# A nanobody against 5-formyltetrahydrofolate cyclo-ligase, one substitution at a time

Our starting design was a nanobody of 126 residues, sitting against the C-terminal region of 5-formyltetrahydrofolate cyclo-ligase from Lactobacillaceae. Every structure and binding change I'll describe was computed rather than measured, reflecting how a prediction model judged each interface.

Here is the target: MNKAEIRQAQLAKLVRADNSWEKEAQELCLYEQLFALSCWKKAQTIGLTLSQKGEIDTKPLILQARLQHKRICLPRTLPQRQLQFFELQKTSKLEKSSFGIWQPALTERKVAKNALDLLIIPGLAFTAQGQRIGYGGGYYDRFLAGFTGDTVALAERQRFFTTAAWQTATTDQIVQQVLTI

And here is the starting binder: EVQLVESGGGVVQPGGSLRLSCAASGFPFSKWKLHWVRQAPGKGPEWVSSIGSGGSKALYADSVKGRFTISRDNSKNTLYLQMNSLRPEDTALYYCARTGVNTPSSPINGRPFVYSSQGTLVTVSS

I number both chains sequentially, without an antibody numbering scheme.

The binder's third hypervariable loop, CDR3, ran alongside a short target strand, Q177 to L179. Binder G100 and N102 paired backbone to backbone with target V178, and N102 did so with T180 too. Between them, V101 lay against target A128, F160, V178 and T180. From the binder's first loop, K31 and W32 rested on target I174, while K33 formed a salt bridge with target D150. Binder K57 touched target T148.

## 1. K31T

The K31T form of the binder was predicted to grip the target less tightly. The lysine had hydrogen-bonded to the backbone of target T170 and D172 and leaned on I174, while its own backbone bonded to target Q176. With threonine, the binder could not be placed reliably, so I can't give you new contacts. A short, branched side chain probably lacked the reach for that target loop. The starting design stayed in front.

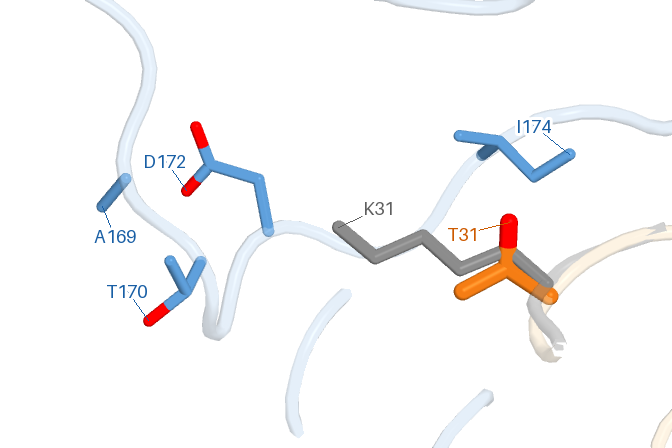
K31T laid onto the earlier design's pose, with the old side chain gray, the new one orange, and target A169, T170, D172 and I174 blue. Each close-up shows one of several predicted models, with close polar atoms joined by dashes; the description keeps to bonds found in a majority of the models.

## 2. N102L

With N102L, predicted binding improved. The asparagine had made a hydrogen bond to target Q33 and touched L179. Leucine gave up that bond but lay against target Q177 as well as L179, and the backbone pairing with V178 and T180 survived. Nearby, binder P104 lost contact with target C29. My reading is that covering this face of the strand with a nonpolar side chain was worth more than the polar bond. This mutant became the best design so far.

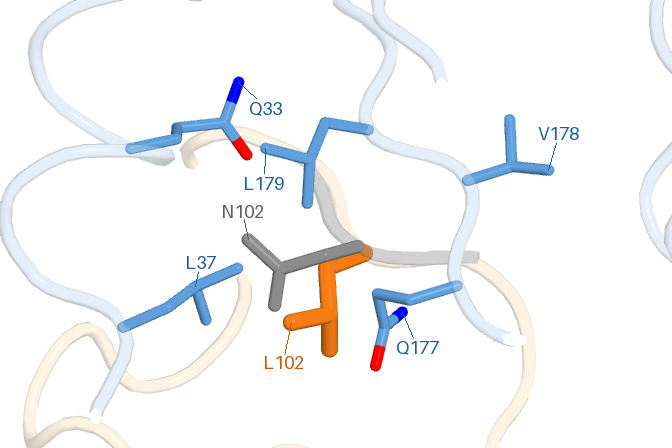
N102L with target Q33, L37, Q177, V178 and L179.

## 3. G52S

I'd call G52S, added on top of N102L, a big winner for predicted binding. The glycine, in the binder's second loop, had made no lasting contact with the target. Serine reached target T148, the loop residue that binder K57 also touched. It may have filled a small gap, or steadied its own loop, since serine allows fewer backbone shapes than glycine. The modest new contact hardly explains so large a gain by itself. G52S was carried forward.

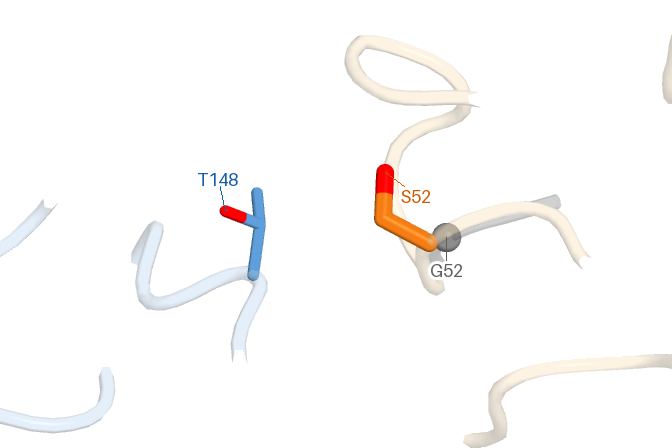
G52S with target T148.

## 4. P112G

With P112G, affinity for the target was expected to increase. This position, late in CDR3, only grazed target L37 and Q177 with either residue, so the contacts don't tell us why. Proline restricts the backbone, and glycine may have let the loop settle more comfortably. The best design so far now carried N102L, G52S and P112G.

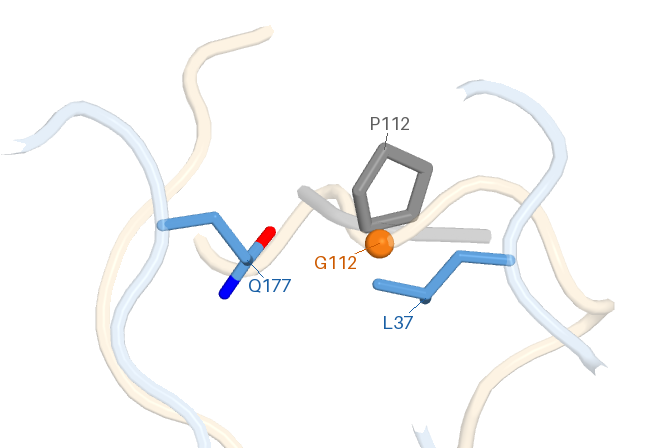
P112G with target L37 and Q177.

## 5. V101K

The V101K form was predicted to hold the target far less tightly than the best design so far. Valine had nestled among target A128, F160 and V178, a hydrophobic patch. Lysine found no stable partner, and the binder took up a different pose. Burying a charge without a countercharge is costly, which probably made the original arrangement unfavorable. Valine stayed.

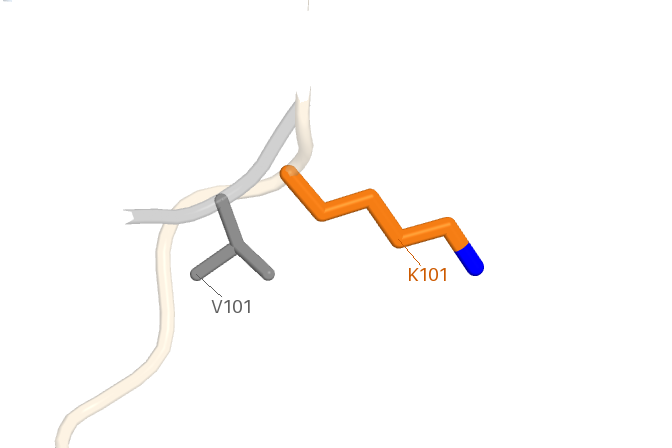
V101K, with the old binder laid onto the new pose and no target residue close enough to draw.

## 6. T99R

As for T99R, modelled binding suffered. Threonine, at the start of CDR3, had hydrogen-bonded to the backbone of target Q176 and rested against Q177. Arginine kept the Q177 contact and made hydrogen bonds to target S38 and Q177, but lost the bond to Q176. Notice that new hydrogen bonds did not guarantee a gain. I suspect the short link to the target backbone mattered more than bonds from a long, flexible side chain. The substitution was dropped.

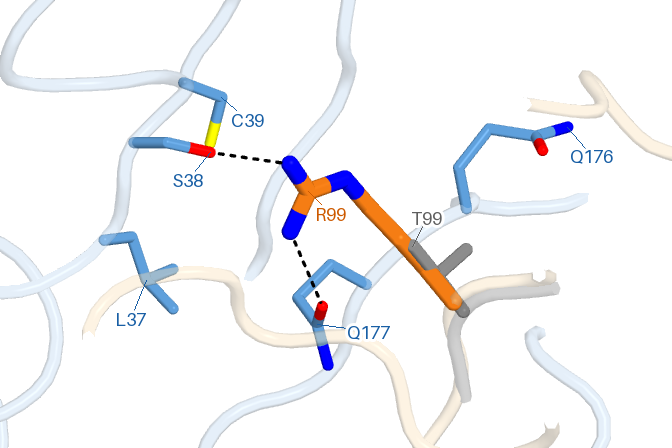
T99R with target L37, S38, C39, Q176 and Q177.

## 7. G112K

I'd call G112K a heavy loser for predicted binding, and it was not kept. Glycine had brushed target L37 and Q177, and lysine merely brushed S38 and Q177. Binder V101 even picked up a contact with target T180. Those small shifts don't account for the loss. Perhaps this part of the loop needed glycine's small size or backbone freedom.

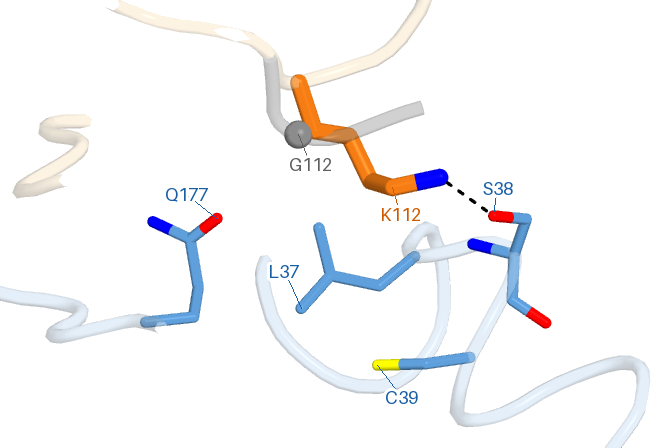
G112K with target L37, S38, C39 and Q177.

## 8. T99H

In the case of T99H, computed affinity decreased. Histidine still lay against target Q177, as threonine had, but made no hydrogen bond to the backbone of Q176. Arginine and histidine had thus both lost the same bond and both fallen behind, which suggests that threonine's hydroxyl sat at just the distance needed. T99 remained.

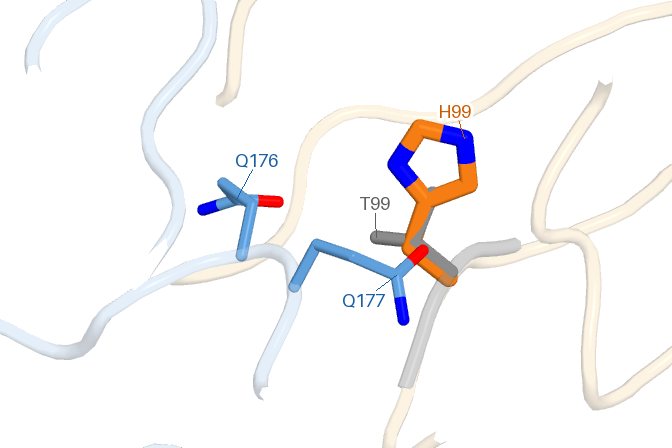
T99H with target Q176 and Q177.

## 9. G100D

The G100D form gripped the target less tightly in the prediction. Glycine had used its backbone to hydrogen-bond to target Q177 and to pair with the backbone of V178. With aspartate, the binder sat differently, those bonds were gone, and the new side chain only skimmed target K59. A charged group was probably hard to accommodate where the chains ran so close. Glycine was retained.

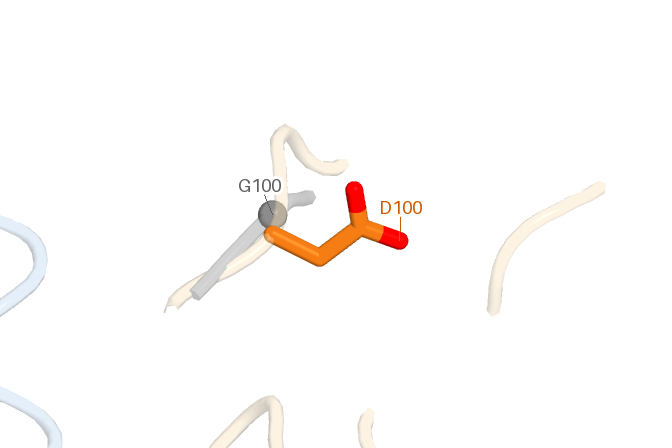
G100D, with the old binder laid onto the new pose and no target residue near enough to show.

## 10. I108L

On the matter of I108L, predicted binding was essentially unaffected. Neither isoleucine nor leucine kept up any contact with the target from this CDR3 position. Exchanging such similar nonpolar side chains presumably changed little that the target could feel, and the best design so far kept its isoleucine.

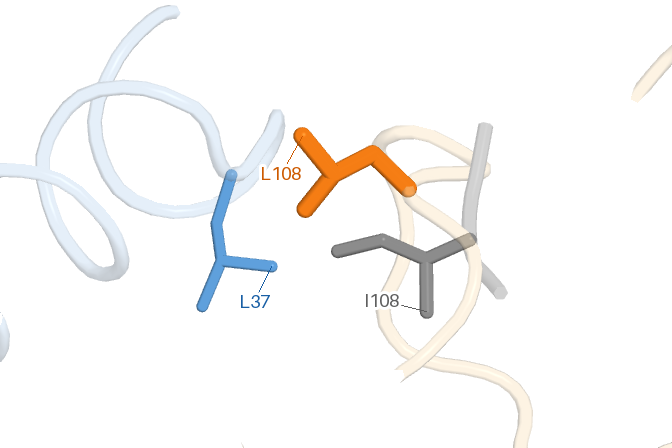
I108L with target L37.

## 11. G112F

I'd call G112F a loser for modelled binding, and by a wide margin. Where glycine had lightly touched target L37 and Q177, phenylalanine made no consistent contact at all. Losing so faint a touch explains little. But proline, lysine and phenylalanine had now all trailed glycine, which points toward a need for room or flexibility in the loop. G112 stayed.

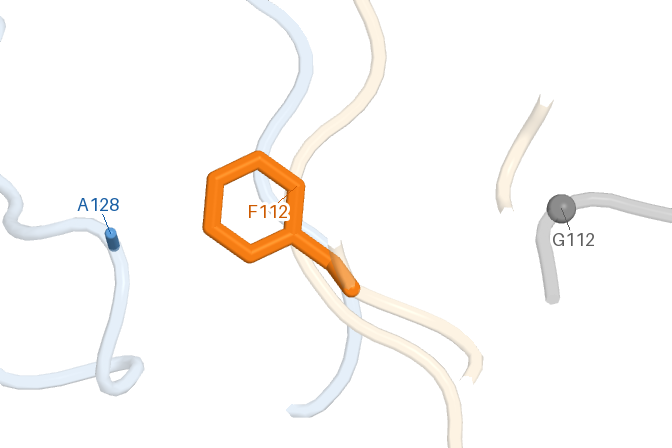
G112F, with the old binder laid onto the new pose and target A128 drawn.

## 12. G100S

With G100S, affinity was expected to fall sharply. Serine kept the hydrogen bond from its backbone to target Q177, but lost glycine's pairing with V178. Elsewhere, binder K33 stopped resting against target Q176. Even a small side chain seems to have disturbed the fit along the strand, with effects reaching the first loop. This mutant was set aside.

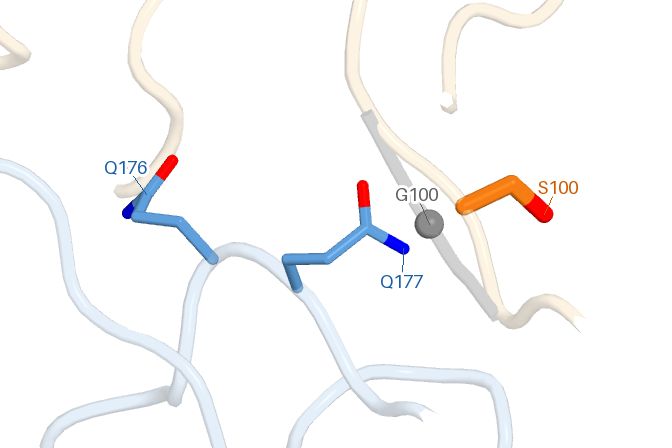
G100S with target Q176 and Q177.

## 13. G100T

The G100T form was predicted to grip far less tightly. As with serine, the backbone bond to target Q177 remained, the pairing with V178 disappeared, and binder K33 no longer lay against target Q176. Threonine branches right beside the backbone, and its hydroxyl apparently offered no substitute for the close approach that glycine allowed. It was not carried forward.

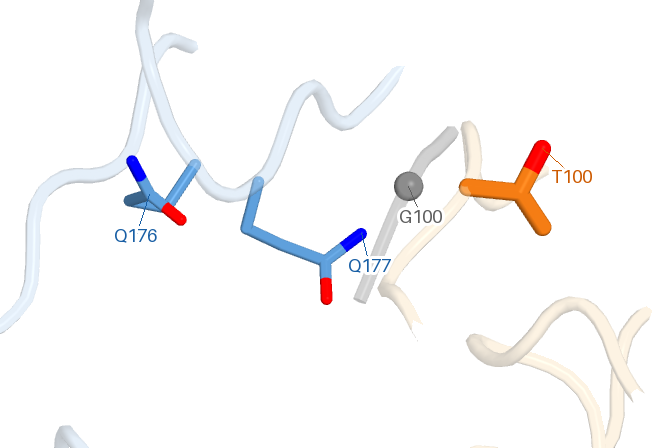
G100T with target Q176 and Q177.

## 14. T103L

When it came to T103L, computed binding suffered. Threonine had rested on I181, the target's last residue, and leucine touched both T180 and I181. So contact widened while the outcome worsened, and the contacts give no clear reason. A small polar residue may simply have suited this spot by the chain end better than a larger, oily one. Threonine was kept.

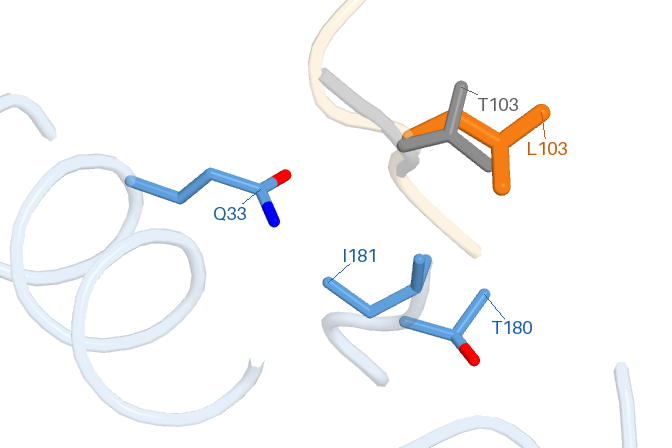
T103L with target Q33, T180 and I181.

## 15. G100K

I'd call G100K a major loser for predicted binding. Lysine preserved the backbone bond to target Q177, but the V178 pairing was lost, along with the packing of binder K33 against target Q176. Acidic, small polar and basic replacements had all broken that pairing, so the likeliest problem was having a side chain here at all. Glycine remained.

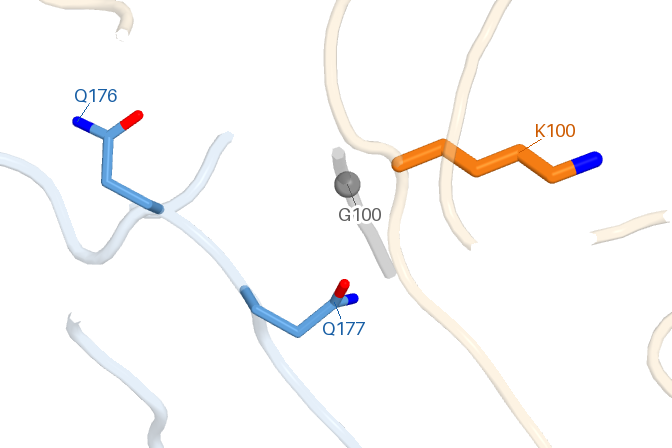
G100K with target Q176 and Q177.

## What this target wants from a binder

The best design overall came from mutant 4 and carried G52S, N102L and P112G. It was predicted to bind far better than the start, and its interface was modelled with confidence.

Here is its sequence: EVQLVESGGGVVQPGGSLRLSCAASGFPFSKWKLHWVRQAPGKGPEWVSSISSGGSKALYADSVKGRFTISRDNSKNTLYLQMNSLRPEDTALYYCARTGVLTPSSPINGRGFVYSSQGTLVTVSS

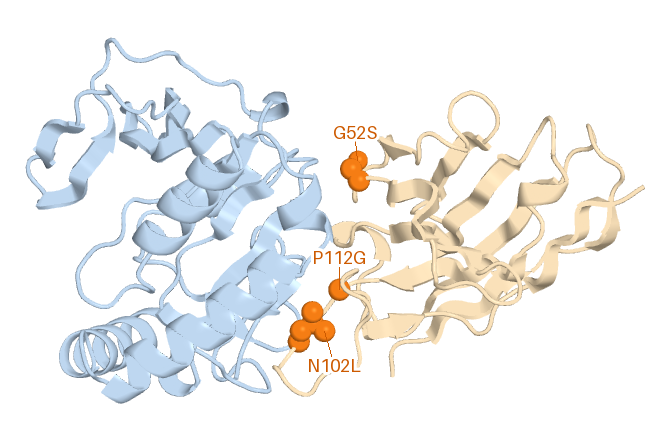
The whole final complex, with the target pale blue, the binder pale orange, and the side chains that differ from the start as orange spheres.

Above all, the predictions favor a binder that lays its CDR3 backbone against target V178 and T180. That means glycine at binder position 100, with a compact hydrophobe such as valine at 101 for the patch formed by target A128, F160 and V178. They favor leucine at 102, covering target Q177 and L179, and threonine at 99, bonding to the backbone of target Q176.

Around that core, they favor serine at binder position 52 against target T148, lysine over threonine at 31 beside target I174, and glycine at 112, probably for the loop's shape. Binder W32, against target Q129, I174 and Q176, and binder K33, paired with target D150, also carried the interface, though neither was varied.

The predictions argue against a side chain at binder position 100, a charge at 101, larger residues at 99 or 103, and proline or bulk at 112. They also warn against trading the hydrogen bonds to the target's backbone along this strand for new side-chain contacts.